# Mutating a nanobody against an NlpC/P60 domain-containing protein

The target, an NlpC/P60 domain-containing protein: MPWTDDYIGLPFLADGRSRAGLDCWGLVRLVYFDRLGIDLPSKAGIYRDGSRDTLREIAAAMEAEAAKWRQVDDPRDCDVILMRSGPLHCHVGLWVGRNAMLHIMAGIDSTVEPIASLRRRNTVVGYFRHD

The starting nanobody, numbered sequentially rather than by an antibody scheme: QVQLQESGGGLVQPGGSLRLSCAASGLSISTRAISWYRQAPGKERELVATTAADGYRKQYADSVKGRFTISRDNAKNTVSLQMNSLKPEDTAVYYCNLRASLDDGRKDYWGQGTQVTVSS

Predicted starting complex, target first:
Amino acid sequence: MPWTDDYIGLPFLADGRSRAGLDCWGLVRLVYFDRLGIDLPSKAGIYRDGSRDTLREIAAAMEAEAAKWRQVDDPRDCDVILMRSGPLHCHVGLWVGRNAMLHIMAGIDSTVEPIASLRRRNTVVGYFRHD
Amino acid sequence: QVQLQESGGGLVQPGGSLRLSCAASGLSISTRAISWYRQAPGKERELVATTAADGYRKQYADSVKGRFTISRDNAKNTVSLQMNSLKPEDTAVYYCNLRASLDDGRKDYWGQGTQVTVSS
């Protein structure tokens, strides 16, 4: 049933951009390429700059195509969720129905989690749709 | 082994219609974006239309909007391109394209193409 089954259990790799290893932006790019036919910019170094610059790097990738991204209040499948854990760490994933997020981070294989569970340790910065 | 097979091309007069079909094997299209591209002699291959797997998005080149319609049949693993009000500038080889992420990178799969000729 859910398309997310093809994307659960993928291994984490800093700067990873393939099914053999992904970071958080890498997972977004992988799904967008497969499902939407959209080739999102590769942001090499999202993890290389350390956590304190990650939000700026992700924002820069989205600003590079600013005309194609818009913030939304009611997310749909494959909308990007941007989260922050304190001032130094940022994280992205994909909204996947039932108010859940497909994501990956260091120490975990890709998985779907309820956003409510993630909000206990994270702040949602916004939901963003690519056109 | 992923394979794409286009069909439905031919010779048609201006104002006429054709329906192209792309049959995929080796991968389900239900989870994938599928596109049609075309290439006229001496020109670069250009995107014509895309149908996304999310069930919502279809995109068209400006030159074909309102005249061409992309559709998919996931049960038959096929994508179609209905081409109406054809013009001589639509003359090209039309290619079906499927994208897949693999363990070692990305892959675009292409069919062999089908010729569309619009001429009086």
């Amino acid at each position: 049933m859910p398309w997310t089954d093809d994307y659960i259990g993928l291994p984490f790799l800093a700067d990873g951009r393939s099914r053999a290893g992904l970071d958080c932006w890498g997972l977004v790019r992988l799904v967008y390429f497969d499902r939407l036919g959209i080739d999102l910019p590769s942001k090499a170094g999202i993890y290389r700059d350390g956590s304190r610059d990650t939000l700026r790097e992700i924002a820069a990738a989205m600003e590079a195509e600013a005309a194609k991204w818009r913030q939304v209040d009611d997310p749909r499948d494959c909308d990007v969720i941007l989260m922050r854990s304190g001032p130094l760490h940022c994280h992205v994933g994909l909204w996947v129905g039932r108010n859940a997020m497909l994501h990956i981070m260091a120490g975990i294989d890709s998985t779907v989690e309820p956003i409510a569970s993630l909000r206990r340790r994270n702040t949602v910065v916004g939901y963003f749709r690519h056109d | 082994q992923v394979q794409l097979q286009e069909s439905g091309g031919g010779l048609v007069q201006p104002g006429g219609s054709l329906r192209l079909s792309c049959a995929a094997s080796g991968l389900s299209i239900s989870t994938r974006a599928i596109s049609w591209y075309r290439q006229a002699p001496g020109k670069e291959r250009e995107l014509v239309a895309t149908t996304a797997a999310d069930g919502y998005r279809k995109q068209y080149a400006d030159s074909v909007k309102g005249r061409f319609t992309i559709s998919r049949d996931n049960a038959k693993n096929t994508v179609s391109l209905q081409m109406n009000s054809l013009k001589p500038e639509d003359t090209a080889v039309y290619y079906c394209n499927l994208r897949a992420s693999l363990d070692d990178g990305r892959k675009d799969y292409w069919g062999q193409g089908t010729q569309v000729t619009v001429s009086s």

Nothing here was measured: all structures and outcomes are computed predictions.

## Trial 1

Changing R to D at position 32 and R to E at position 106 is predicted to impair binding severely. In the starting nanobody, R32 in CDR1 forms a salt bridge with target D34, and R106 in CDR3 forms one with target D39. The variant has no reliable pose, plausibly because both swaps put acid against acid.

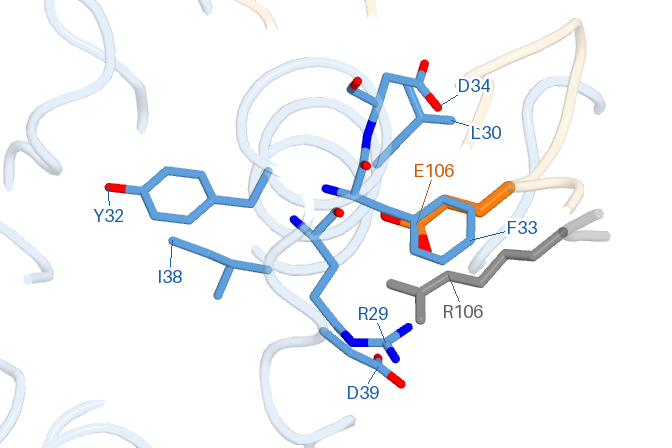
R to E at position 106, overlaid on the earlier pose near target R29, F33 and D39, with the old side chain gray, the new one orange and the target blue. Only one of the repeated predictions is pictured each time, with dashes for its possible hydrogen bonds; a bond that most other predictions lack is treated as absent in the text.

## Trial 2

The predicted effect of D to T at position 103 is neutral. The backbone of this CDR3 residue hydrogen bonds to target S18, whereas threonine only grazes the S18 to A20 loop. That bond seems dispensable here, and the starting design remains the current lead.

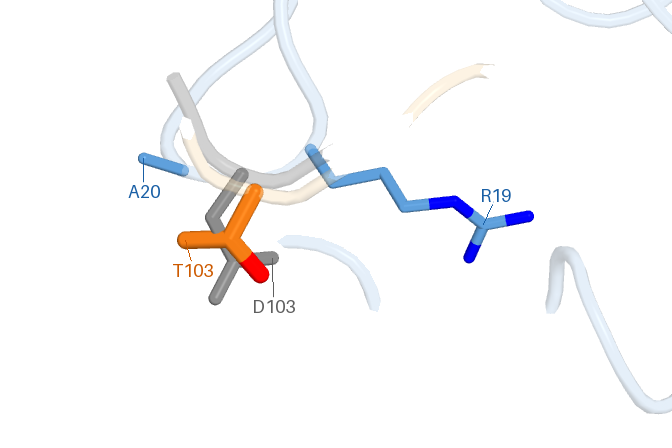
D to T at position 103, beside target R19 and A20.

## Trial 3

R to E at position 57 is expected to weaken binding. In CDR2, the arginine only brushes target L36, R129 and H130, while the glutamate forms a salt bridge with target R76. That attractive pairing does not explain the decline, and the mutation is set aside.

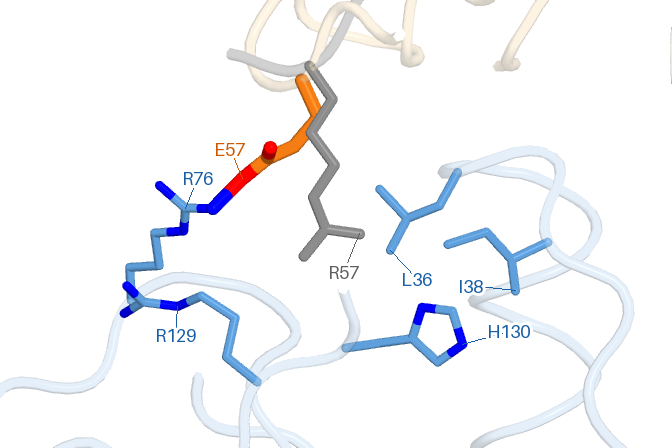
R to E at position 57, with target L36, R76, R129 and H130.

## Trial 4

With R to S at position 99 and S to D at position 101, modelled binding is likely worse than the current lead's, and no dependable pose emerges. Both positions are in CDR3. R99 normally rests on target F33 and hydrogen bonds to the backbone of G37, a reach serine probably lacks. S101 sits against target R19 and L30 and hydrogen bonds to D34, which could repel an aspartate. Either mutation might be responsible.

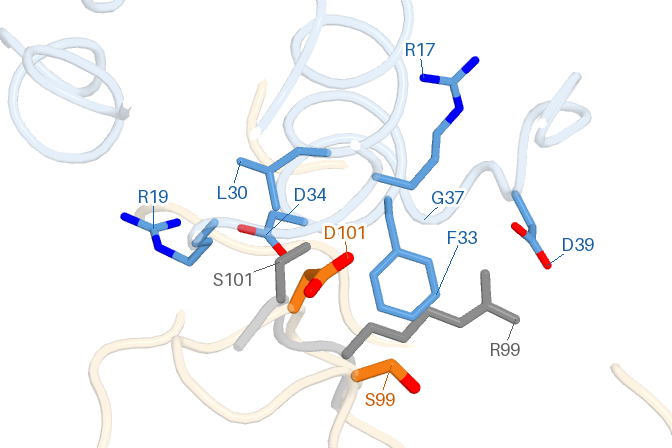
R to S at position 99 and S to D at position 101, near target R19, F33, D34 and G37.

## Trial 5

Introducing A to S at position 53 and K to F at position 107 lowers predicted binding. In CDR2, serine keeps alanine's backbone bond to target R35 and adds hydrogen bonds, but loses the packing against it. CDR3 position 107 just skims target F33 either way. The extra bonds may not repay the cost of shedding water from a hydroxyl, though the two mutations cannot be separated.

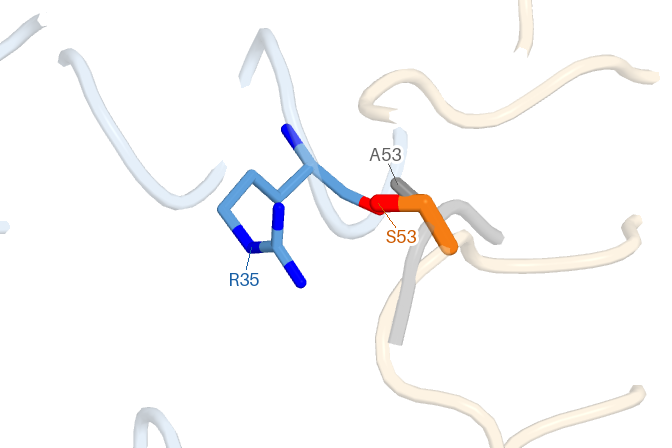
A to S at position 53, next to target R35.

## Trial 6

The computed effect of A to Y at position 100 with R to L at position 106 is favorable, and this variant becomes the current lead. Y100, like the alanine, has only marginal contact with target F33 and D34. L106 still packs against F33, giving up the salt bridge to D39 but also removing a positive charge near target R29. Binder S101 gains a hydrogen bond to target R19. Relief of repulsion is a plausible reason, though the gain belongs to the pair.

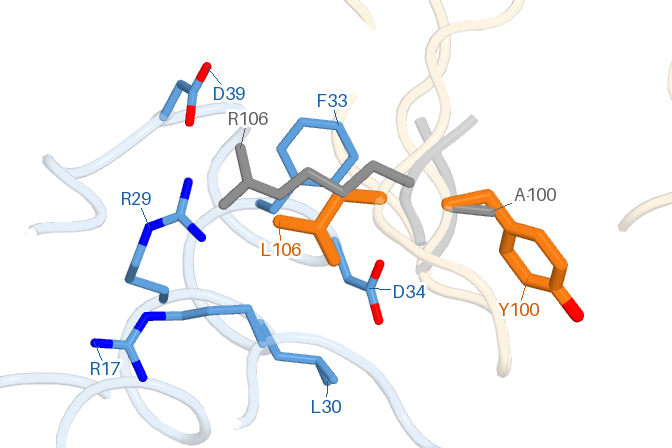
A to Y at position 100 and R to L at position 106, with target R29, F33, D34 and D39.

## Trial 7

D to R at position 103 with L to R at position 106 is expected to reduce affinity. R103 adds backbone bonds to target R19 and A20, and R106 recovers both its salt bridge to D39 and its uncomfortable proximity to R29. Meanwhile, binder R99 loses its bond to target G37, and binder S101 and L102 lose contacts with R19. Extra positive charge near the target's arginines may unsettle CDR3.

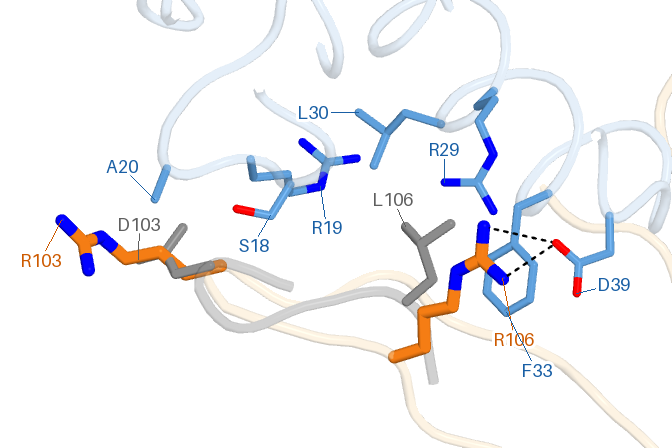
D to R at position 103 and L to R at position 106, near target R19, A20, R29 and D39.

## Trial 8

Predicted binding with A to G at position 33 and S to R at position 101 falls far below the current lead's, leaving no trustworthy pose. In CDR1, A33 makes a backbone bond with target D34 and packs against L36. Glycine removes the methyl group and adds flexibility, while arginine probably overfills the serine's place between target R19, L30 and D34.

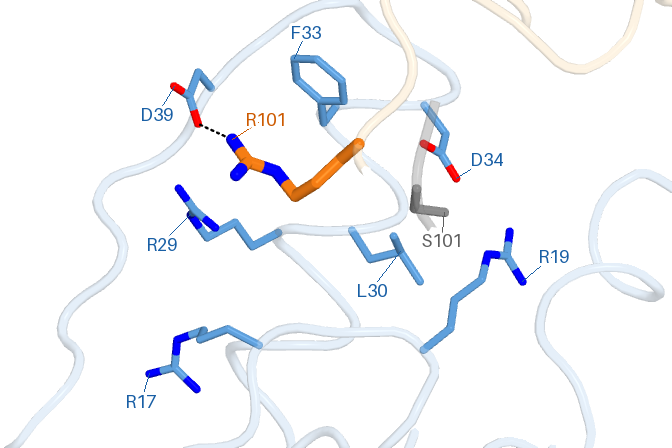
S to R at position 101, among target R19, L30 and D34.

## Trial 9

Swapped into the current lead, R to E at position 57 and L to R at position 102 boost predicted binding, and both are carried forward. E57 gives up arginine's contacts with target L36 and D77 and only grazes R76. R102 keeps leucine's backbone bond to target R19.

The gains appear elsewhere: binder T31 hydrogen bonds to target R35, binder D54 forms a salt bridge with it, and binder Y56 packs against L36. Binder R32 loses its packing on target D34. CDR1 and CDR2 may have resettled. E57 alone fared worse in trial 3, but the background differed, so R102 cannot simply take the credit.

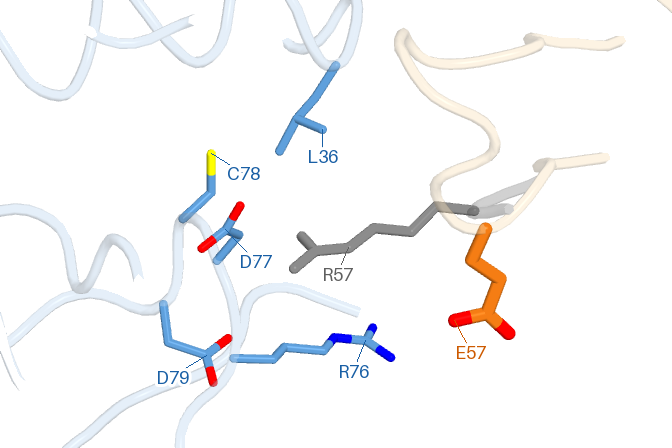
R to E at position 57, with target L36, R76 and D77.

## Trial 10

Y to F at position 100 with D to N at position 104 has a detrimental predicted effect. Before and after, position 100 hardly reaches target F33 and D34, and position 104 hardly reaches S18. Yet binder T31 and D54 lose their bonds to target R35. The local contacts offer no explanation, so the effect may be indirect.

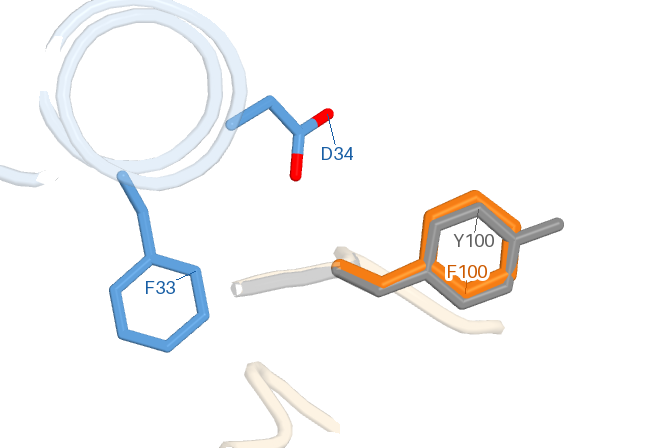
Y to F at position 100, beside target F33 and D34.

## Trial 11

D to L at position 103 should weaken binding, according to the prediction. Leucine keeps the backbone bond to target S18 and the packing on A20, and adds packing on R19. Farther away, binder R32 regains packing on target D34, but T31 loses its bond to target R35, and Y56 loses target L36 and D77. Since threonine was tolerated earlier, bulk may matter more here than the lost charge.

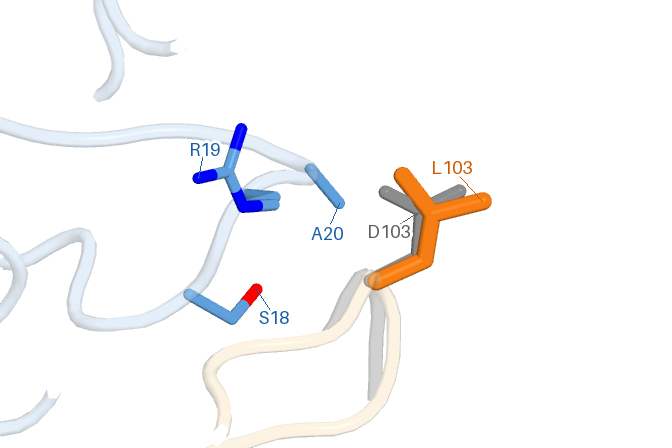
D to L at position 103, against target S18, R19 and A20.

## Trial 12

With R to Y at position 99, modelled binding is likely much worse than the current lead's, and the nanobody cannot be placed with confidence. Arginine lies along target F33 and G37 and hydrogen bonds to the G37 backbone. A rigid ring apparently cannot replace that long, flexible donor, and this time there is no second mutation to blame.

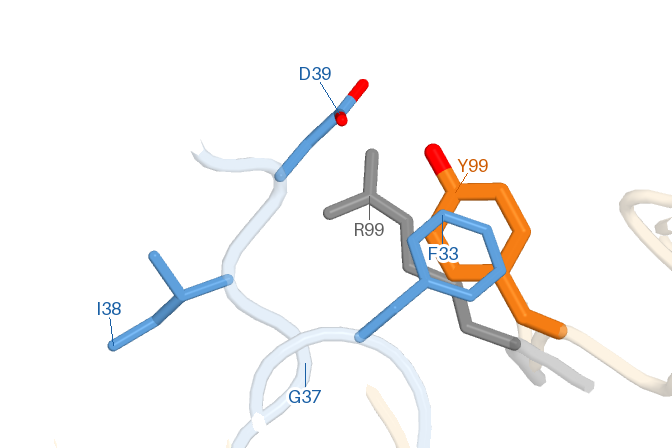
R to Y at position 99, overlaid on the earlier pose near target F33 and G37.

## Trial 13

Combining T to N at position 31 with Y to Q at position 56 impairs predicted binding. In CDR1, N31 trades a backbone bond to target R35 for a hydrogen bond to D6. In CDR2, Y56 packs against target L36 and D77 and bonds to the D77 backbone, whereas glutamine holds no lasting contact. Binder A52 and D54 also lose contacts with target L36 and R35, respectively, suggesting that CDR2 loosens.

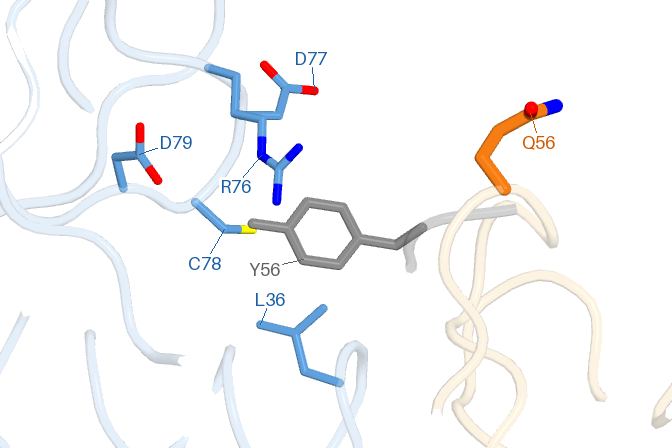
Y to Q at position 56, near target L36 and D77.

## Trial 14

The predicted effect of Y to H at position 56 with S to K at position 101 is strongly detrimental, and no credible pose remains. Histidine may fall short of tyrosine's reach to target D77. Lysine could in principle pair with target D34, but it is much longer than serine and brings positive charge toward target R19.

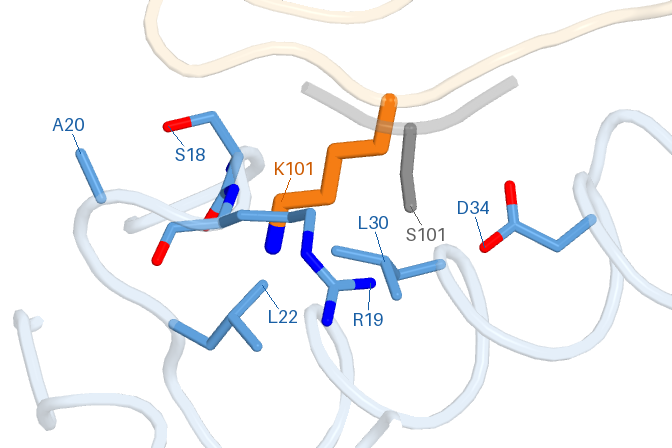
S to K at position 101, overlaid on the earlier pose among target R19, L30 and D34.

## Trial 15

Y to Q at position 100 with L to R at position 106 is expected to lower affinity. Position 100 stays peripheral. L106 packs against target R29, L30 and F33, while arginine keeps only the F33 packing and bridges to D39, again close to R29. Binder S101 swaps its bond to target R19 for one to the L30 backbone, and binder Y56 and R99 each lose a contact. As in trial 7, the salt bridge seems a poor trade.

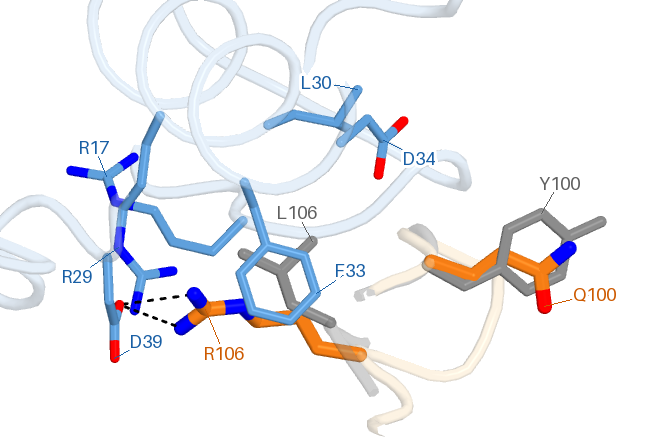
Y to Q at position 100 and L to R at position 106, with target R29, L30, F33 and D39.

## Trial 16

R to N at position 32 is predicted to bind better than the current lead, and it is kept. The salt bridge with target D34 becomes a hydrogen bond. The gain comes despite binder T31 and D54 losing their bonds to target R35, and A52 its packing on L36. A compact, neutral partner may suit D34, but the contacts alone do not explain the improvement.

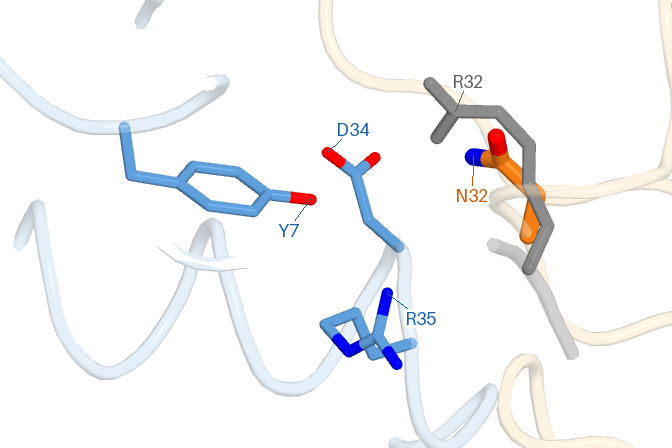
R to N at position 32, beside target D34 and R35.

## The final design

The best design is the one from trial 16, with far better predicted binding than the start and a confidently modelled interface. It carries N32, E57, Y100, R102 and L106.

Its sequence: QVQLQESGGGLVQPGGSLRLSCAASGLSISTNAISWYRQAPGKERELVATTAADGYEKQYADSVKGRFTISRDNAKNTVSLQMNSLKPEDTAVYYCNLRYSRDDGLKDYWGQGTQVTVSS

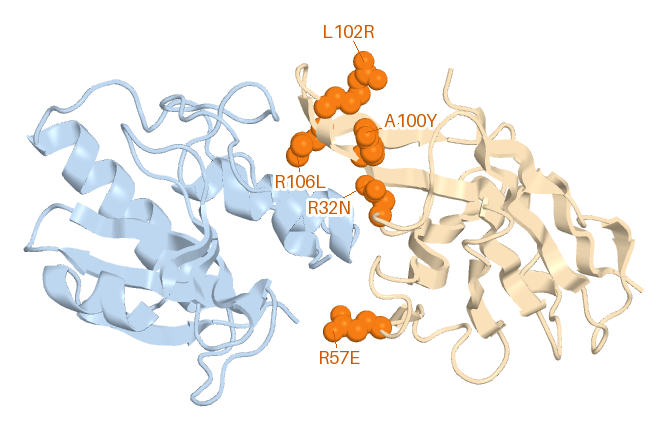
The final complex, with the target pale blue, the nanobody pale orange and the mutated side chains as orange spheres.

## What this target wants

The predictions favor a binder that grips the target's helical stretch from R29 to L36 and its S18 to A20 loop. Target D34 is the hub, taking hydrogen bonds from binder N32, the A33 backbone and S101. Small residues appear to suit positions 33 and 53, where alanines make backbone bonds and pack against target L36 and R35.

In CDR3, the predictions favor arginine at 99, reaching across target F33 to G37, and a small hydrogen-bonding residue at 101. Every variant with a charge at 101 lost its reliable pose, although each carried a second mutation. Leucine at 106 fits against target R29, L30 and F33. Positions 102 and 103 hold the target loop mainly through their backbones.

Avoid a ring at 99, bulk at 103, acids facing target D34 and D39, and probably positive charge beside R29. Paired mutations also suggest keeping tyrosine at 56 and 100. Above all, a salt bridge is no guarantee: at both 32 and 106, the favored design gives one up for a neutral side chain.